# Nanobody substitutions against ribosomal protein uL24

The surface covered by this nanobody had two parts: a hydrophobic patch on the target's strands, edged by lysines, and a long loop carrying a phenylalanine and a glutamate. The target was large ribosomal subunit protein uL24 from Sulfurovum sp.

Target sequence: MATKFKIKKGDQVMVIAGDDKGKTGEVLQVLPKKEAVIVAGCKMAKKAIKPSEQNKEGGFANAEMPIHISNVKKVEA

Starting nanobody: QLQLVESGGGLVQAGGSMRLSCAASRNVDDYQVGWHRQAPGKQRELVAKIIGSYIEAADSVKGRFTISRDNTKNTVYLQMNSLKVEDTAVYYCAALDLEGMESYWGQGTQVTVSS

Structure prediction before any mutation:
């Protein structure tokens, strides 16, 4: 059973795994279907997001990518 | 499935202002929406983005360009003030669906800044 923690937009969190481990940032977006959050300045995309039929060049540079909630923790301000 | 249509571009004198509109075919509050631009011979660059209520502009346009969203009209705006000749480019609206890991782009609108 996943720990119910109310991570919401505006919360400060720390990334606890991966390349951004130890970084803190504000939650910009919550993605319930992925059980993930978007954290400012963390997990920055360096390459194109998968192209769609309307966009052959793909996605954004400089987009924050989703981080699963198990890989962040809420920090006490 | 998400369709984006840019409008509002055209010819403007240096120092002038212009507002671009990006009309979306549905609500984009859950997307990362951004304006990008591409000048001839240059790579496409992010100009400004909006994620929920968070906004960010590139250093080259900070203080001059402002991104905003009107969810009642499914429209994202780019207000461009104090325009310079180097702002001349095709401006593209893009939305990133992080749930599906897909991006959507409009066809672009030309902005030409003359001195």
């Amino acid at each position: 059973m996943a720990t119910k923690f109310k991570i919401k937009k505006g919360d400060q969190v720390m990334v606890i795994a991966g390349d951004d481990k130890g970084k803190t940032g504000e939650v910009l977006q919550v993605l319930p279907k992925k059980e993930a959050v978007i954290v400012a300045g963390c997990k920055m995309a360096k390459k194109a997001i998968k192209p769609s039929e309307q966009n052959k060049e793909g996605g954004f540079a400089n987009a924050e990518m989703p981080i699963h909630i198990s890989n962040v923790k809420k920090v006490e301000a | 499935q998400l369709q984006l249509v840019e409008s509002g571009g055209g010819l403007v004198q240096a120092g002038g202002s212009m507002r671009l509109s990006c009309a979306a075919s549905r609500n984009v509050d859950d997307y990362q929406v951004g304006w990008h631009r591409q000048a001839p011979g240059k790579q496409r660059e992010l100009v400004a983005k909006i994620i929920g209520s968070y906004i960010e502009a590139a250093d080259s346009v900070k203080g001059r360009f402002t991104i905003s969203r009107d969810n009642t009209k499914n429209t994202v705006y780019l207000q461009m003030n104090s325009l310079k000749v180097e702002d001349t480019a095709v401006y593209y609206c893009a939305a990133l669906d992080l749930e599906g890991m897909e991006s959507y782009w409009g066809q672009g609108t030309q902005v030409t800044v003359s001195s």

All structures and binding outcomes here were computed, and none was checked by experiment. Numbering is sequential along each chain, not by an antibody scheme.

## G52->S + L98->Y

In the starting binder, G52 in CDR2 grazed target K9, while L98 in CDR3 lay against target L31, I38, M65 and P66. The pair was predicted to improve binding and was kept.

Binder S52 hydrogen-bonded to target K9. Binder Y98 retained most of the leucine's contacts and added a hydrogen bond to the target's E64 backbone, which binder Q32 released. Tyrosine plausibly suited a greasy patch with a polar rim, though either substitution could have supplied the gain.

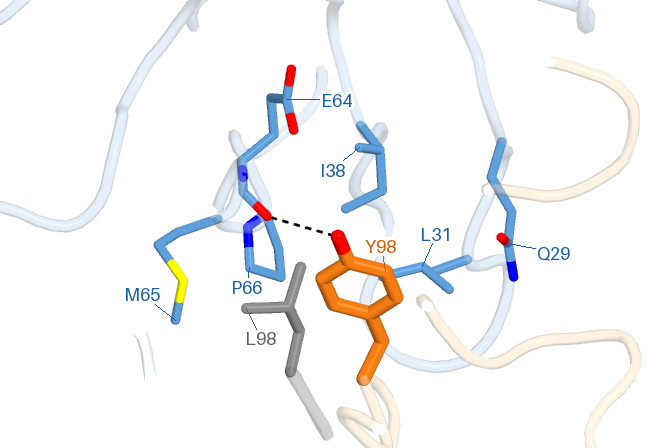
L98->Y, with the old side chain gray, the new one orange, and target residues including L31, I38, E64 and P66 blue. Here and below, any dashes link polar atoms that lie close in one sampled model; the text goes by what most predictions agree on, which may be fewer bonds.

## E102->R

Binder E102 in CDR3 only brushed target F60. Arginine was predicted to improve binding over the best design so far and was carried forward.

It made just glancing contact with target I49 and K50, so the contacts did not explain the gain.

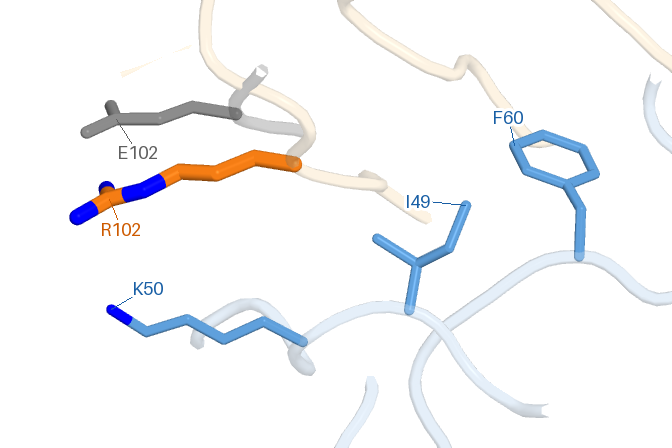
E102->R beside target I49, K50 and F60.

## S52->L + Y98->T

Binder S52 hydrogen-bonded to target K9, and binder Y98 covered target Q29, L31, I38 and P66 while bonding to the E64 backbone. This mutant was predicted to impair binding severely.

The binder could not be placed reliably. Threonine may have been too short to replace tyrosine, and leucine lacked serine's hydroxyl, but their effects were inseparable.

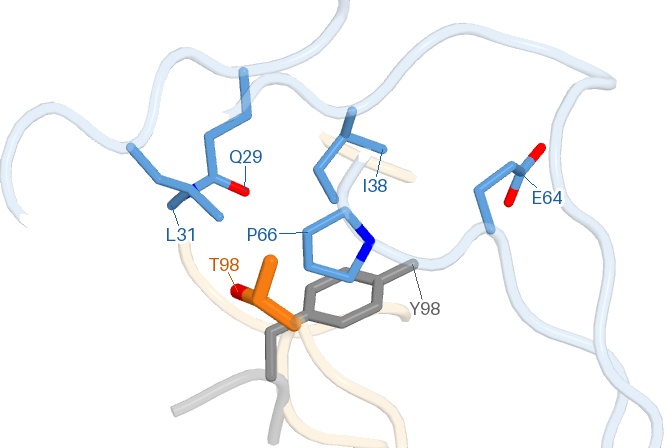
Y98->T with target Q29, L31, I38, E64 and P66.

## S52->T + A94->P + Y98->R

The same two binder residues, facing target K9 and the hydrophobic patch, changed along with binder A94, which touched target F60. Together the substitutions were predicted to impair binding greatly.

Again, no trustworthy arrangement emerged. Proline might have distorted the strand entering CDR3, or arginine's charge might have suited the patch poorly.

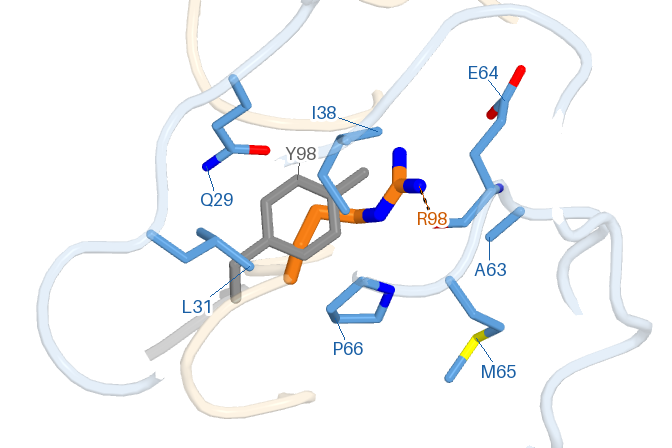
Y98->R near target L31, I38, E64 and P66.

## L96->I

Binder L96 in CDR3 bridged target I49 and F60. Its isomer was predicted to impair binding.

Isoleucine kept target F60 but lost I49, suggesting that branching closer to the backbone gave the wrong shape to span both.

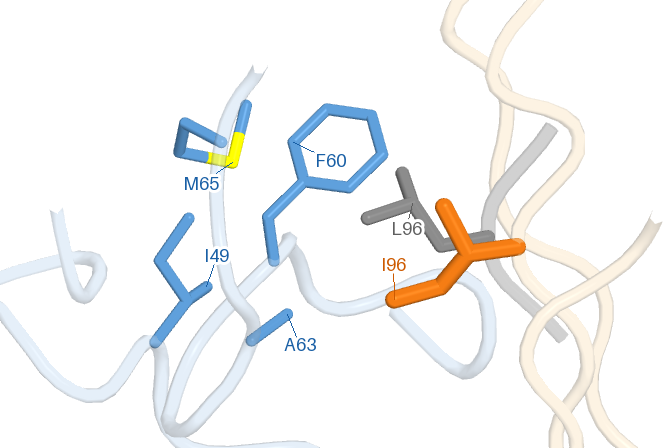
L96->I with target I49, F60, A63 and M65.

## D29->E + I51->L + G100->E

Binder I51 in CDR2 rested on target L28, while binder D29 and G100 had no lasting target contacts. The combination was predicted to improve binding substantially and became the best design so far.

Binder L51 reached both target L28 and I38, binder E100 skimmed target S52, and binder E29 stayed free. Fuller hydrophobic coverage may have outweighed the lost contacts with target K9 and A63, but no substitution was tested alone.

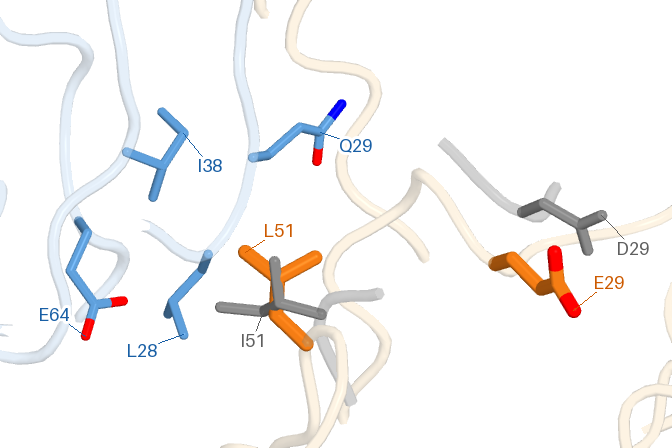
I51->L and D29->E with target L28, Q29, I38 and E64.

## L51->H

Binder L51 lay across target L28 and I38. With histidine there, predicted binding was essentially unchanged, and leucine stayed.

Histidine preserved both contacts and added a hydrogen bond to target Q29. That bond perhaps only repaid the cost of stripping water from a polar ring.

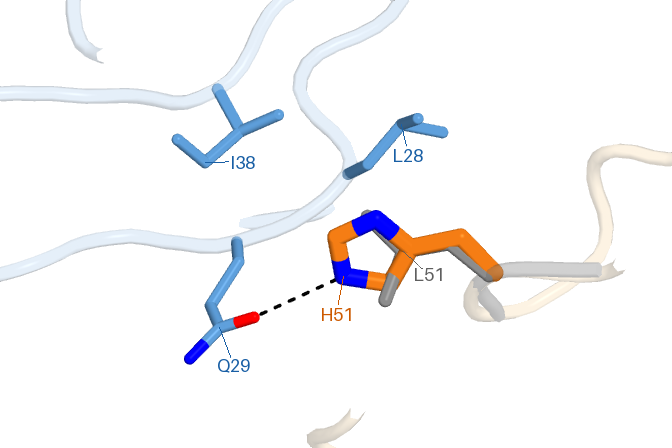
L51->H beside target L28, Q29 and I38.

## S103->N

Binder S103 in CDR3 hydrogen-bonded to the target backbone at I49, K50 and S52, partly through its own backbone. Asparagine was predicted to impair binding sharply.

It bonded to the backbone of target G58 instead, and neighboring loop contacts disappeared. Serine's small size probably let the two backbones approach closely.

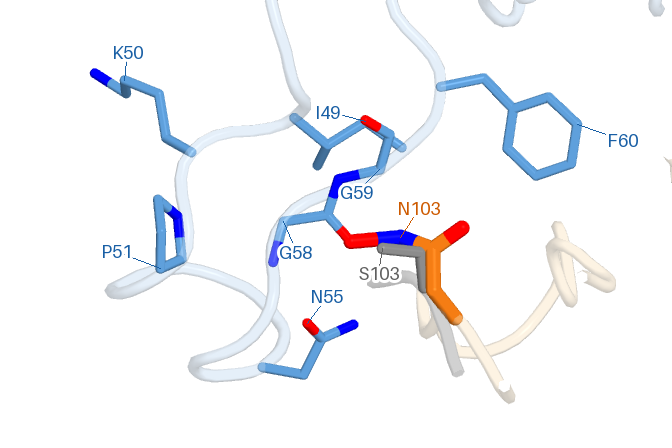
S103->N near target I49, K50, P51 and G58.

## Q32->R

Binder Q32 in CDR1 touched target F60 and hydrogen-bonded to target E64. This substitution was predicted to impair binding heavily.

Arginine settled against target A63 without forming a salt bridge to E64. The binder shifted, losing contacts with target I49, K50 and A61, so the longer side chain probably did not fit.

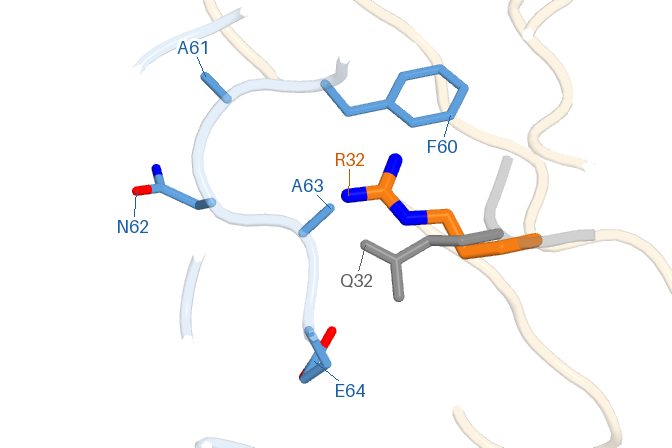
Q32->R along target residues F60 to E64.

## G34->S + L51->Q + Y54->H

Binder G34 lightly touched target F60, binder L51 covered target L28 and I38, and binder Y54 met target L28 and A40. The mutant was predicted to impair binding markedly.

Binder H54 kept the tyrosine's partners, Q51 traded target I38 for a bond to target Q29, and binder S34 had no stable contact. The binder moved, and its Q32 and H36 left target F60. Crowding at position 34 or reduced hydrophobicity in CDR2 could have contributed.

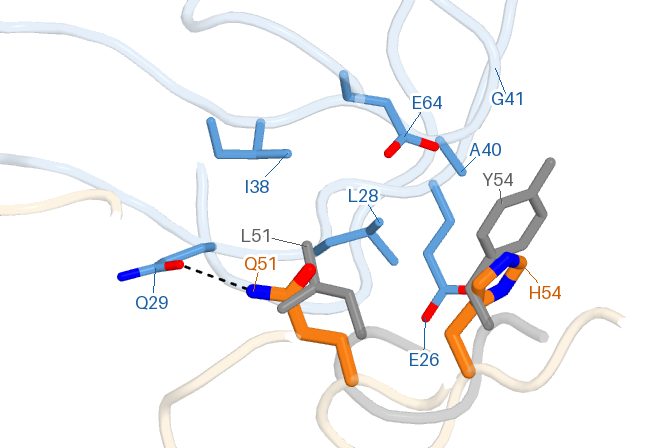
Y54->H and L51->Q near target L28, Q29, I38 and A40.

## A95->P

Binder A95 made only marginal contact with target F60. Proline here was predicted to impair binding severely.

It found no steady partner, and binder Q32 and H36 lost target F60. Lacking a backbone NH, proline likely disturbed the strand supporting this part of the interface.

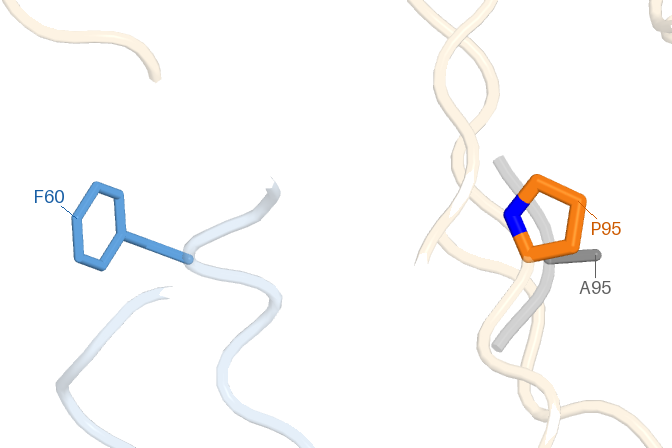
A95->P beside target F60.

## V28->I + S53->H + Y98->H

Binder V28 had no persistent contact, binder S53 grazed target E26, and binder Y98 sat against target L31, I38, E64 and P66. These substitutions were predicted to impair binding.

Binder I28 and H53 made no steady contacts. Binder H98 kept the bond to target E64 and added one to Q29, but no longer nestled against target E64 or P66. The smaller ring may have covered too little, although its effect was not isolated.

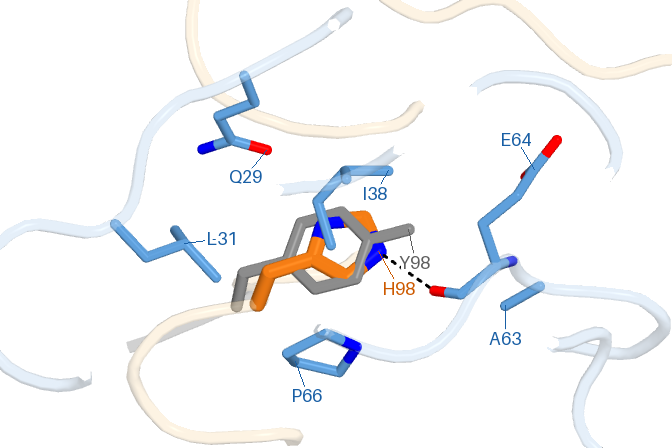
Y98->H with target Q29, L31, I38, E64 and P66.

## G34->M + S52->W + A94->F

Binder G34 brushed target F60, binder A94 rested against it, and binder S52 now only skimmed target K9 and L28. Enlarging all three was predicted to impair binding.

Methionine reached target A61, N62 and A63, tryptophan engaged target K9 and Q29, and phenylalanine retained target F60. However, the binder shifted and its Q32 and H36 lost F60, which perhaps cost more than the new contacts returned.

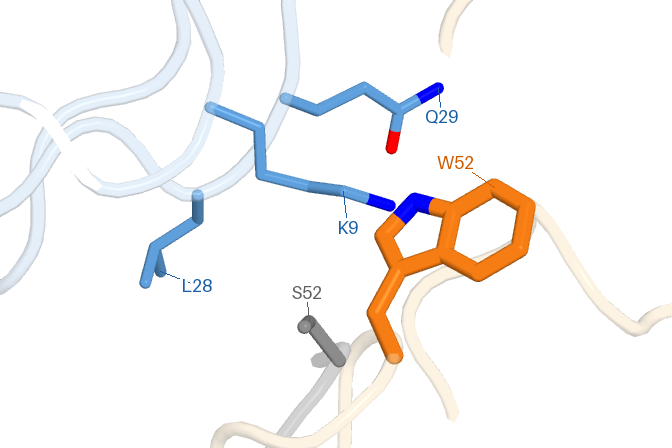
S52->W with target K9, L28 and Q29.

## Y98->W

Binder Y98 covered the patch around target L31 and I38 and bonded to the target's E64 backbone. Tryptophan was predicted to impair binding greatly.

It kept that bond and similar packing, while binder L51 lost target I38. The larger ring may have crowded its neighbor, but the contacts hardly explained so large a drop.

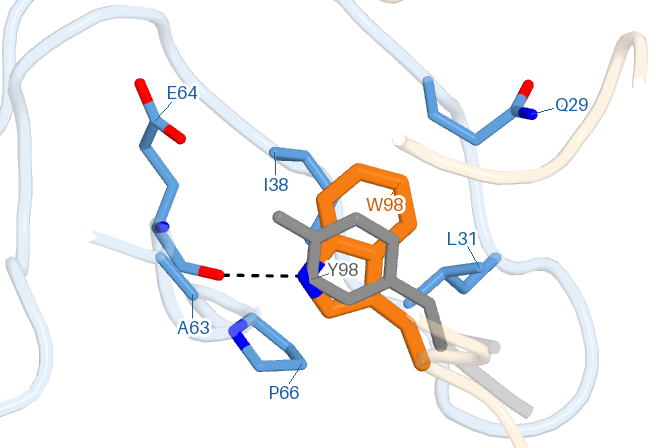
Y98->W near target Q29, L31, I38, E64 and P66.

## D30->Q + G34->V + E99->Q

Binder D30 and E99 used their backbones to hydrogen-bond to target Q29 and K34, respectively, and binder G34 just reached target F60. The trio was predicted to impair binding strongly.

Both backbone bonds survived. Valine made no lasting contact, and contacts with target F60, A61 and N62 were lost, hinting at trouble around binder position 34.

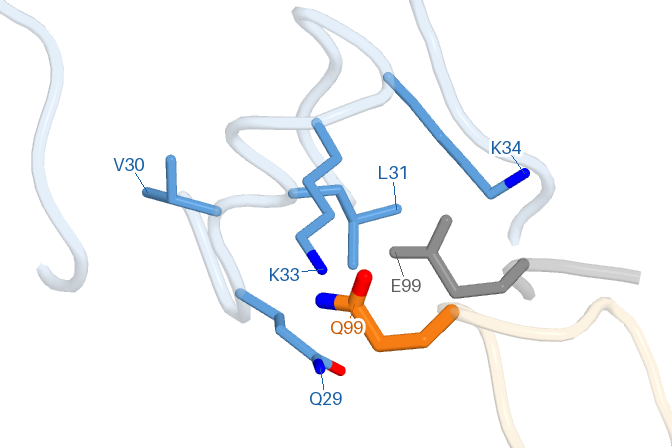
E99->Q near target Q29, L31, K33 and K34.

## G34->V

Here binder G34, at the edge of target F60, changed alone. Valine was predicted to impair binding by a wide margin.

It again found no stable partner, while binder H36 lost its bond to target A61 and binder R102 left target K50 and P51. Valine could thus account for the preceding result, and glycine probably left room for the target loop.

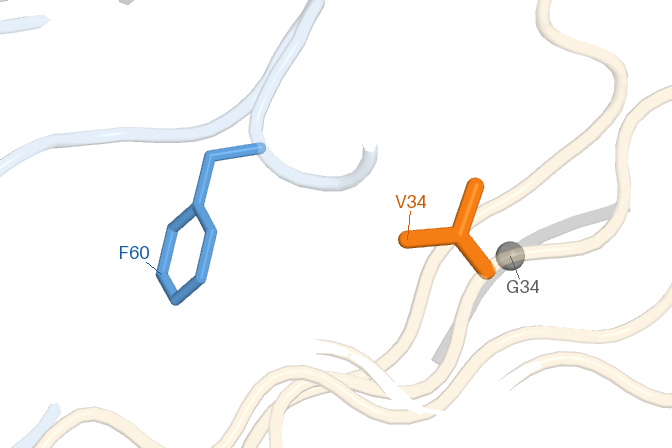
G34->V beside target F60.

## What this target wants from a binder

The best design overall carried D29->E + I51->L + G52->S + L98->Y + G100->E + E102->R. It had a confidently modelled interface and was predicted to bind far better than the start.

Final nanobody: QLQLVESGGGLVQAGGSMRLSCAASRNVEDYQVGWHRQAPGKQRELVAKILSSYIEAADSVKGRFTISRDNTKNTVYLQMNSLKVEDTAVYYCAALDYEEMRSYWGQGTQVTVSS

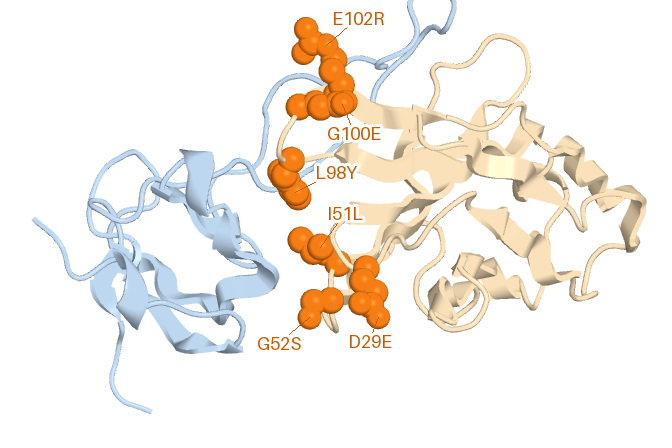
The final complex, with the target pale blue, the binder pale orange, and side chains that differ from the start as orange spheres.

On the patch formed by target L28, L31, I38 and P66, the predictions favored hydrophobic side chains of fitting size. That meant leucine at binder position 51, with histidine tolerated, and tyrosine at 98, which also bonded to the target's E64 backbone.

Around target F60, they favored binder Q32, H36, A94, L96 and W105, with glycine at 34. Binder K49 paired with target E64, a small serine at binder 103 secured the loop backbone, and arginine was preferred to glutamate at 102.

The predictions argued against proline at the base of CDR3, a side chain at binder 34, isoleucine at 96, and extra bulk at 32, 98 or 103. New contacts seldom helped when they came with a looser hold on the target loop.